# A nanobody against a Crassostrea IMPACT homolog

The target is the protein IMPACT homolog from Crassostrea, or possibly one domain of it: MYITGKSVEDNGNRFIGHATTAISYKQIRKSIVEVMRKEGVPSATHNVYAFRFQGQDGTIHEGSDDDGEYGAGRHLLKSLTDHEINNVLVIVSRWFSGNKLGPRRFTHISEVGLSAAKKLANNGLRKCIVLIPQ

The starting binder is a nanobody (VHH) of 121 residues: QVQLQESGGGLEQPGGSLRLSCATSGVISGLKEVGWYRQAPGKQRELVATFASDGIINYADFVEGRFTISRDNAKNTVYLQMNGLRPEDTAVYYCHAEESFAGSTPTYYYWGQGTQVTVSS

Modelled complex:
Amino acid sequence: MYITGKSVEDNGNRFIGHATTAISYKQIRKSIVEVMRKEGVPSATHNVYAFRFQGQDGTIHEGSDDDGEYGAGRHLLKSLTDHEINNVLVIVSRWFSGNKLGPRRFTHISEVGLSAAKKLANNGLRKCIVLIPQ
Amino acid sequence: QVQLQESGGGLEQPGGSLRLSCATSGVISGLKEVGWYRQAPGKQRELVATFASDGIINYADFVEGRFTISRDNAKNTVYLQMNGLRPEDTAVYYCHAEESFAGSTPTYYYWGQGTQVTVSS
């Protein structure tokens, strides 16, 4: 089960992000397969992803995949790290229009990716607010 | 899937030495890059040193020749020899690794839990 964030259109290009809780490589592989079977996603020009989770051993595990959008996976991962978002997999789908965007494509990727990830994290914060001591 | 465990931190005097170790669960020579970062309270995590698979080593400017990164491929361990310690070196030191596969994506990154280095003033 994943959260879909906002979408962005720019000069015919479309971007949308999906985020899910992930705490293992097994969950990441399963979630990627599930998102790739969602209607519309297989037709995307690029399905960029990044993840960040803490393993039971305390090691932080991160990963990224550009899927042909060079540099996008690491850019997306940096966005998650900068916002201290953990235990998450984020996938950003892009449909290329034929019109290049230059650096703006990274802005859109991080924007839609963070939209999904923050939506997911806000659900976790709401669940934890009752437990925060005064 | 690589697990990282740091050790060797502790309390030292100014001018003293410490040797940090990071044991990896994977084959260290197969990792694209291994290295050390540090984070002092209230500061951003910053690079200290990296050791790439092609043998290239990089140090942050503040190291000023005082620290030496090395690796032991047989033990799957990366080291940071820290000499000439200063109070401003006080931080949690994190082992970091990057793993990628030829002709393929994705790229994976790993961070240990960290080991505390404290240099008394």

Residues are numbered sequentially along each chain, not by an antibody scheme. Target residues are labelled as such, and all others belong to the binder.

## The site

The site centres on a target strand running from Gly58 to Asp65. The binder's CDR3 and the framework just after it lie alongside, with Thr107, Tyr109 and Trp111 making backbone hydrogen bonds to target Ser64, Glu62 and Ile60, respectively. Side chains reach out to target Phe51 on another strand and to target Tyr25, Arg74 and Leu77 in helices. Framework residues Gln1, Gln3, Leu4 and Gln113 add contacts with target Tyr25, Asp57, Thr59 and Gly58, in that order.

All structures and outcomes here are model predictions, and none has been tested by experiment. Each candidate is made from, and compared with, the best design so far, called the incumbent.

## CDR3 along the target strand

The first candidate has methionine in place of Pro106, isoleucine in place of Tyr109 and serine in place of Tyr110. In the starting design, Pro106 rests against target Asp65, Tyr109 against target Glu62, Arg74 and Leu77, and Tyr110 against target Thr59 and His61. This variant is predicted to bind far worse, and the model cannot place it on the target with confidence. Removing both aromatic rings plausibly strips away much of the contact surface, but no one mutation can be singled out.

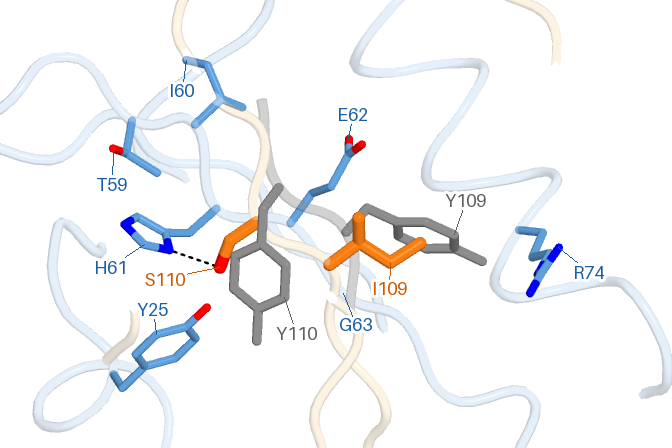
Isoleucine in place of Tyr109 and serine in place of Tyr110 near target His61, Glu62 and Arg74, with old side chains gray, new ones orange and target residues blue. Dashes in these pictures mark polar contacts in a single prediction; the text follows the consensus of the predictions, so the two can differ.

The next candidate puts methionine in place of Tyr108, whose ring lies against target Tyr25 and Phe51. The predicted bond with the target is far weaker than in the incumbent, and no reliable pose emerges. Methionine is hydrophobic but flexible, and probably cannot reproduce the fit of a flat ring against these aromatic neighbours.

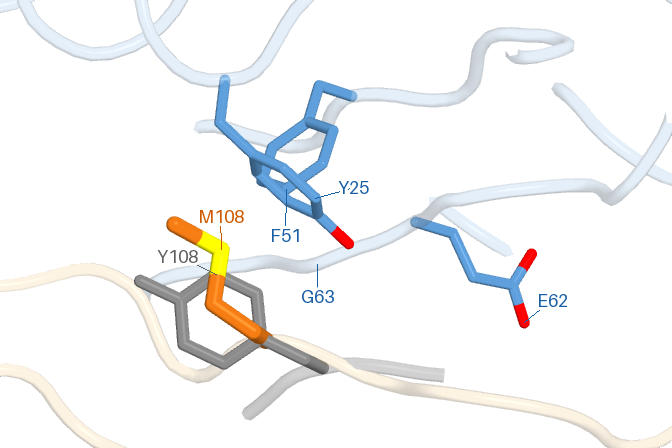
Methionine in place of Tyr108, with target Tyr25 and Phe51.

Lysine in place of Glu98 comes together with tyrosine in place of Thr105. Glu98 has no lasting contact with the target, while Thr105 hydrogen-bonds to target Asp65. For predicted binding, the pair is strongly detrimental, leaving the binder's placement uncertain. Either the charge reversal or the swap of a small polar side chain for a bulky one could be responsible.

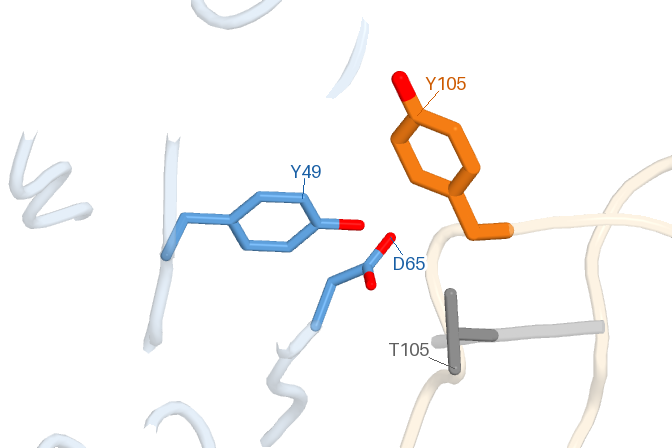
Tyrosine in place of Thr105, with target Tyr49 and Asp65.

Another candidate combines asparagine in place of Thr105, the partner of target Asp65, with tryptophan in place of Tyr108, the neighbour of target Tyr25 and Phe51. The computed change in binding is a large decrease, again without a trustworthy pose. Asparagine can still donate hydrogen bonds and tryptophan is still aromatic, so chemical class alone seems insufficient at one or both positions.

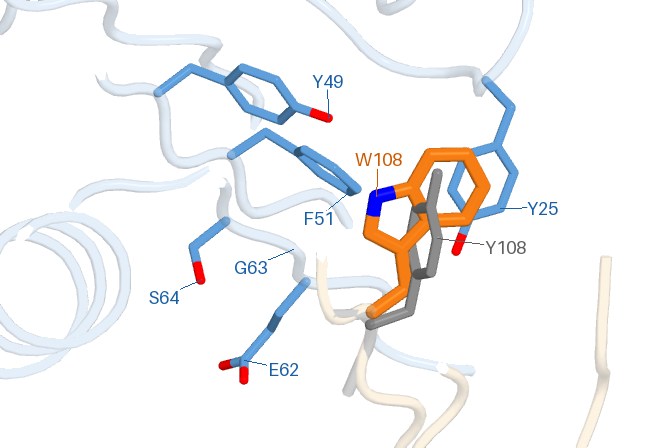
Tryptophan in place of Tyr108, with target Tyr25, Tyr49 and Phe51.

The following candidate has serine in place of Thr107, leucine in place of Tyr108 and tryptophan in place of Tyr110. The old residues pair with the backbone of target Ser64, touch target Tyr25 and Phe51, and touch target Thr59 and His61, respectively. The variant is expected to bind much worse, and the model settles on no clear complex. Losing the ring of Tyr108 is a reasonable suspect given the methionine result, though the other mutations may contribute. The starting design remains the incumbent.

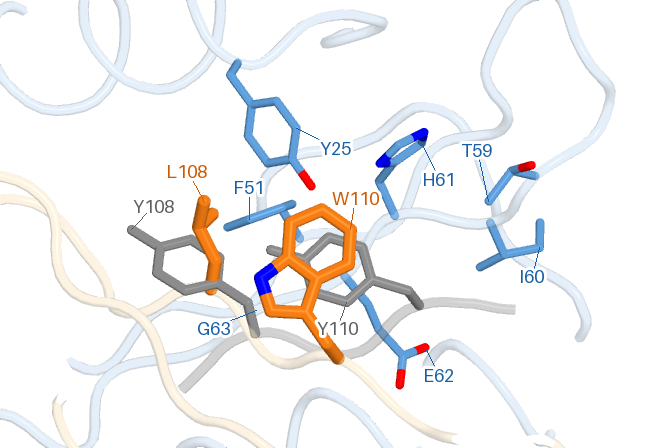
Leucine in place of Tyr108 and tryptophan in place of Tyr110, with target Tyr25, Phe51, Thr59 and His61.

## The middle of CDR3 and the aromatic patch

Tyrosine in place of Phe101 adds a hydroxyl to a CDR3 residue that makes no steady contact with the target. The modelled bond is stronger than in the incumbent, so Tyr101 is carried forward. It stays off the target too. Elsewhere, Gln3 gains a hydrogen bond to target Asp57 and Thr105 settles against target Asp65, while Trp111 loses a hydrogen bond to target Glu62. An indirect effect on the loop's shape is possible, but the contacts give no clear explanation.

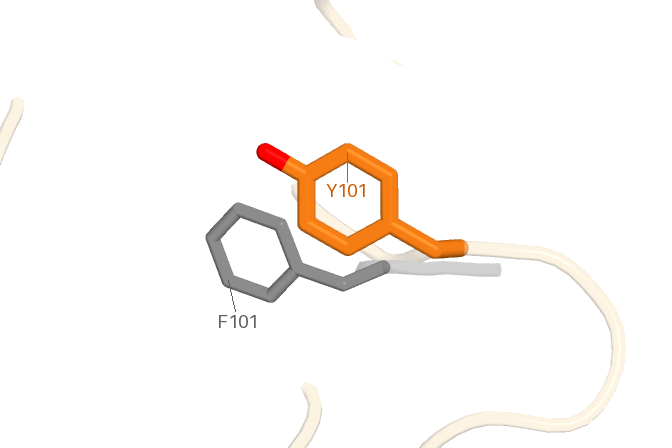
Tyrosine in place of Phe101, with no target residue near enough to be drawn.

The next mutation is isoleucine in place of Thr105, which now both touches and hydrogen-bonds to target Asp65. It is predicted to be highly detrimental to binding, and the pose becomes unreliable. Isoleucine keeps threonine's branched shape but offers the carboxylate no hydroxyl. Together with the tyrosine and asparagine candidates, which also carried other mutations, this suggests a need for a hydroxyl close to the backbone.

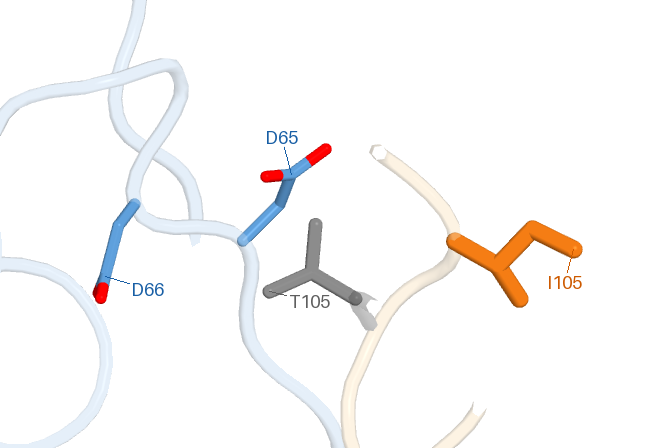
Isoleucine in place of Thr105, with target Asp65 and Asp66.

Valine in place of Pro106 is paired with lysine in place of Thr107. The proline lies against target Asp65, and the threonine bonds through its backbone to target Ser64. Predicted binding increases, and this candidate becomes the incumbent. The new residues keep those same contacts, Trp111 recovers its hydrogen bond to target Glu62, and Thr105 no longer nestles against target Asp65. Valine suits an extended strand, and lysine brings positive charge to an acidic stretch of the target. Either could help, although no salt bridge appears and neither mutation is tested alone.

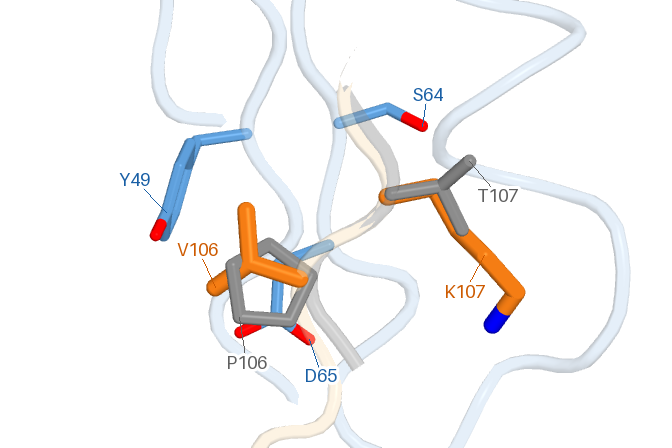
Valine in place of Pro106 and lysine in place of Thr107, with target Tyr49, Ser64 and Asp65.

Tryptophan in place of Tyr108 is now tried by itself, at the position touching target Tyr25 and Phe51. The variant binds far worse in the prediction, with no dependable placement on the target. Tryptophan alone is thus enough to cause a large loss in this background, perhaps because its double ring does not fit the space that tyrosine fills.

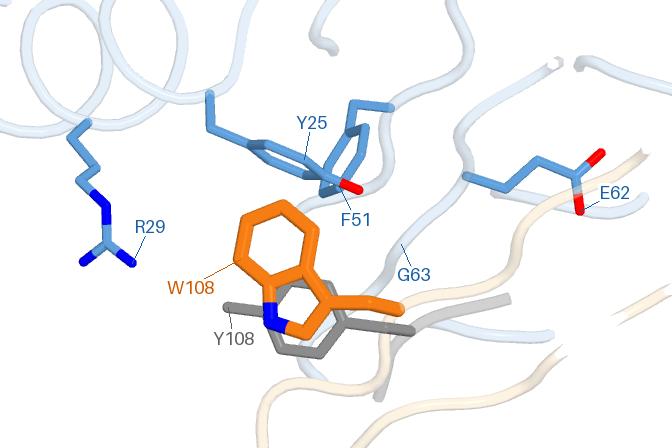
Tryptophan in place of Tyr108, with target Tyr25, Arg29 and Phe51.

## CDR1, CDR2 and their interplay with CDR3

This candidate has leucine in place of Glu33 in CDR1, with arginine in place of Ile56 and threonine in place of Ile57 in CDR2. None of the old residues keeps a steady contact with the target. The bond is predicted to be stronger than in the incumbent, and all three mutations are kept. The new residues also stay clear of the target, while Gln3 loses its hydrogen bond to target Asp57 and Tyr110 moves off target Thr59. These contacts do not explain the gain. A more positive net charge or altered support for CDR3 might, but the credit belongs to the set as a whole.

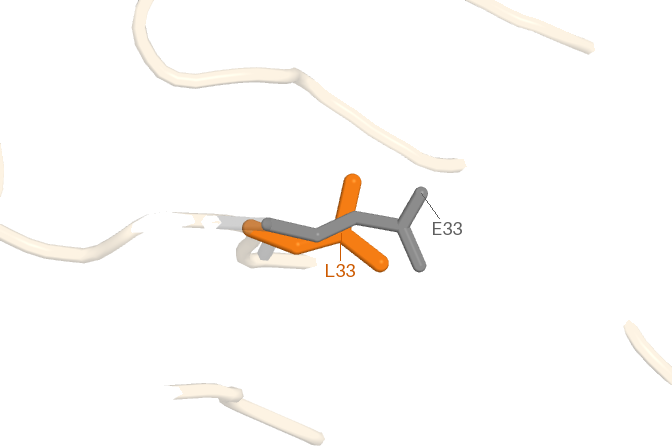
Leucine in place of Glu33, with no target residue within drawing range.

Proline in place of Val106 and threonine in place of Lys107 restore the starting residues where the binder meets target Asp65 and the backbone of target Ser64. For computed binding, the reversal is strongly detrimental. Both contacts survive, and Tyr110 even returns to target Thr59. The result supports the Val106 and Lys107 pair in this newer background, and suggests that its value lies in backbone preference or charge, which the contacts alone do not reveal.

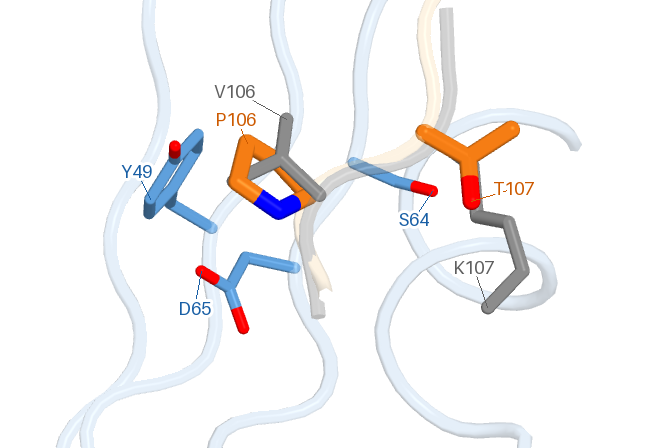
Proline in place of Val106 and threonine in place of Lys107, with target Tyr49, Ser64 and Asp65.

## The tyrosines of CDR3

Histidine in place of Tyr110 changes the ring that lies against target His61. The modelled change in binding is a large decrease. His110 leaves target His61 and only grazes target Tyr25. Glu98 gains a salt bridge to target Arg74, and Tyr109 picks up contacts with target Gly63 and Ser64. Meanwhile Gln3, Leu4 and Val106 lose their hold on target Asp57, Thr59 and Asp65, respectively. The binder appears to shift, which suggests that tyrosine here helps seat it in a way the smaller, more polar ring cannot.

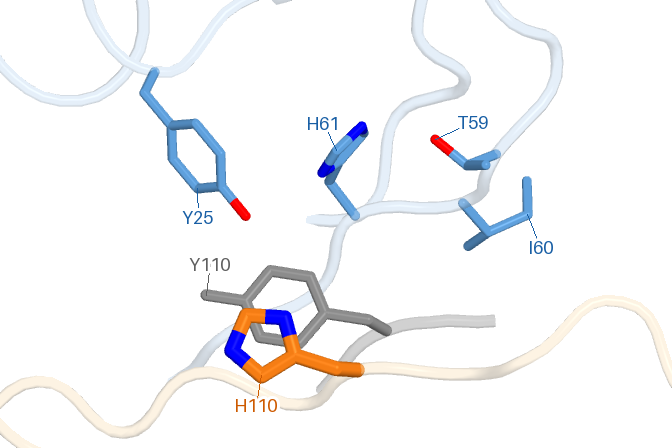
Histidine in place of Tyr110, with target Tyr25, Thr59 and His61.

The next candidate carries isoleucine in place of Val106, aspartate in place of Tyr109 and lysine in place of Tyr110. Val106 touches target Asp65 and Tyr110 touches target His61. Tyr109 lies against target Glu62, Arg74 and Leu77, and in the incumbent also hydrogen-bonds to that arginine. The variant is predicted to bind far worse and yields no credible pose. Aspartate might in principle pair with target Arg74, but it lacks the ring's surface and puts negative charge near target Glu62. Its effect cannot be separated from those of the other mutations.

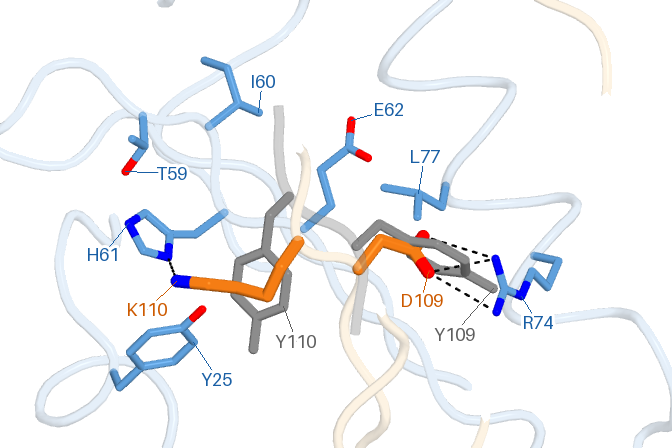
Aspartate in place of Tyr109 and lysine in place of Tyr110, with target His61, Glu62, Arg74 and Leu77.

Arginine in place of Lys107 comes with arginine in place of Tyr108. The lysine pairs with the backbone of target Ser64, and the tyrosine meets target Tyr25 and Phe51. The expected bond is weaker than in the incumbent, though the loss is smaller than in earlier candidates that replaced Tyr108. Arg107 keeps the backbone pairing, and Arg108 reaches target Tyr25 but not target Phe51. Tyr109 loses its hydrogen bond to target Arg74, while Tyr110 regains target Thr59. Arginine's flat guanidinium group may partly stand in for the ring, although the second mutation and the different background blur the comparison.

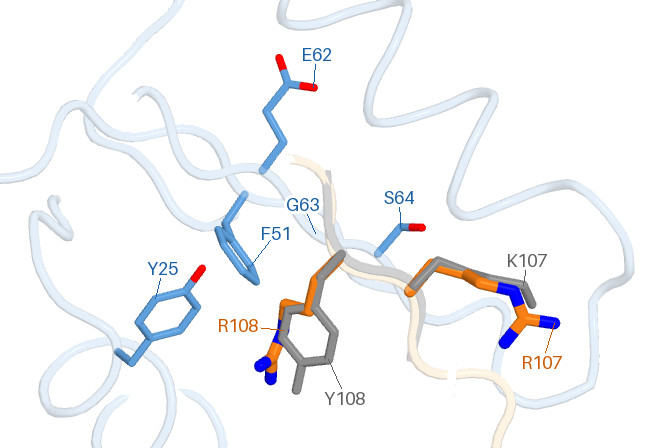
Arginine in place of both Lys107 and Tyr108, with target Tyr25, Phe51 and Ser64.

Valine in place of Tyr108 is a single mutation facing target Tyr25 and Phe51. It is predicted to be very detrimental to binding. Val108 still touches target Tyr25 but appears too short to reach target Phe51. Across the replacements tried, tyrosine's particular size and shape seem to matter more than hydrophobicity or aromaticity alone.

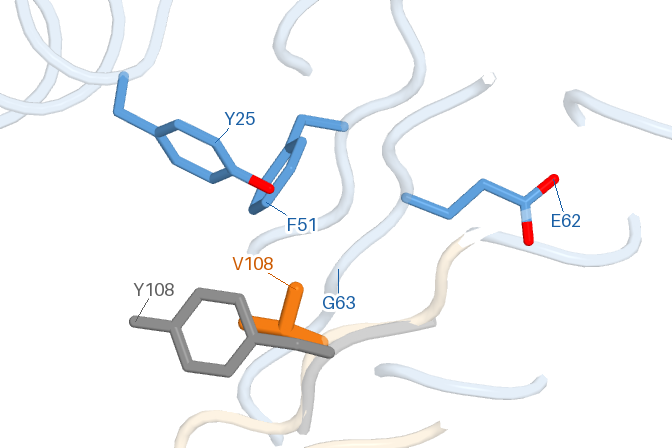
Valine in place of Tyr108, with target Tyr25 and Phe51.

## The overall best design

The best design has this sequence: QVQLQESGGGLEQPGGSLRLSCATSGVISGLKLVGWYRQAPGKQRELVATFASDGRTNYADFVEGRFTISRDNAKNTVYLQMNGLRPEDTAVYYCHAEESYAGSTVKYYYWGQGTQVTVSS

It differs from the start by Leu33, Arg56, Thr57, Tyr101, Val106 and Lys107. It is predicted to bind far better than the starting nanobody, and its interface is modelled with confidence.

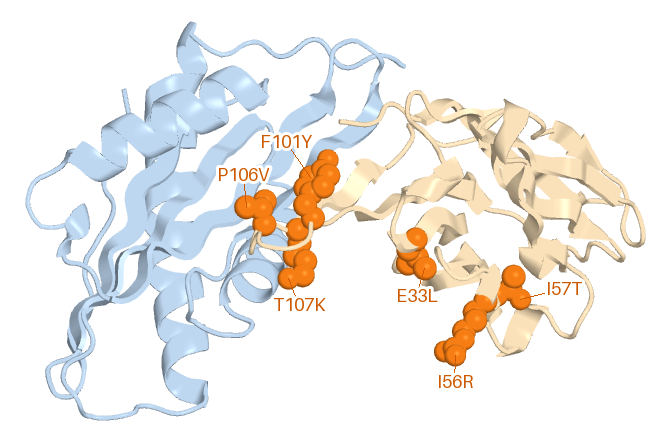
The whole final complex, with the target pale blue, the binder pale orange and the side chains that differ from the start as orange spheres.

## What the target wants from a binder

The predictions favor a binder that runs alongside the target strand, with positions 107, 109 and 111 pairing with the backbone of target Ser64, Glu62 and Ile60, and the framework supporting one end. They favor tyrosine at 108 to span target Tyr25 and Phe51, and tyrosine at 110 against target His61. Tyrosine at 109 suits target Glu62, Arg74 and Leu77, although it is only ever replaced alongside other residues.

Near target Asp65, the predictions favor the short hydroxyl-bearing side chain of Thr105, followed by Val106 and Lys107 as a pair. Away from the target they favor Tyr101 and the combination of Leu33, Arg56 and Thr57, for reasons that remain unclear.

They argue against aliphatic or larger aromatic residues at 108, histidine at 110, loss of the hydroxyl at 105, and proline with threonine at 106 and 107. They also caution against judging by contacts alone, since a new salt bridge can accompany a large predicted loss, and a predicted gain can come without any new contact.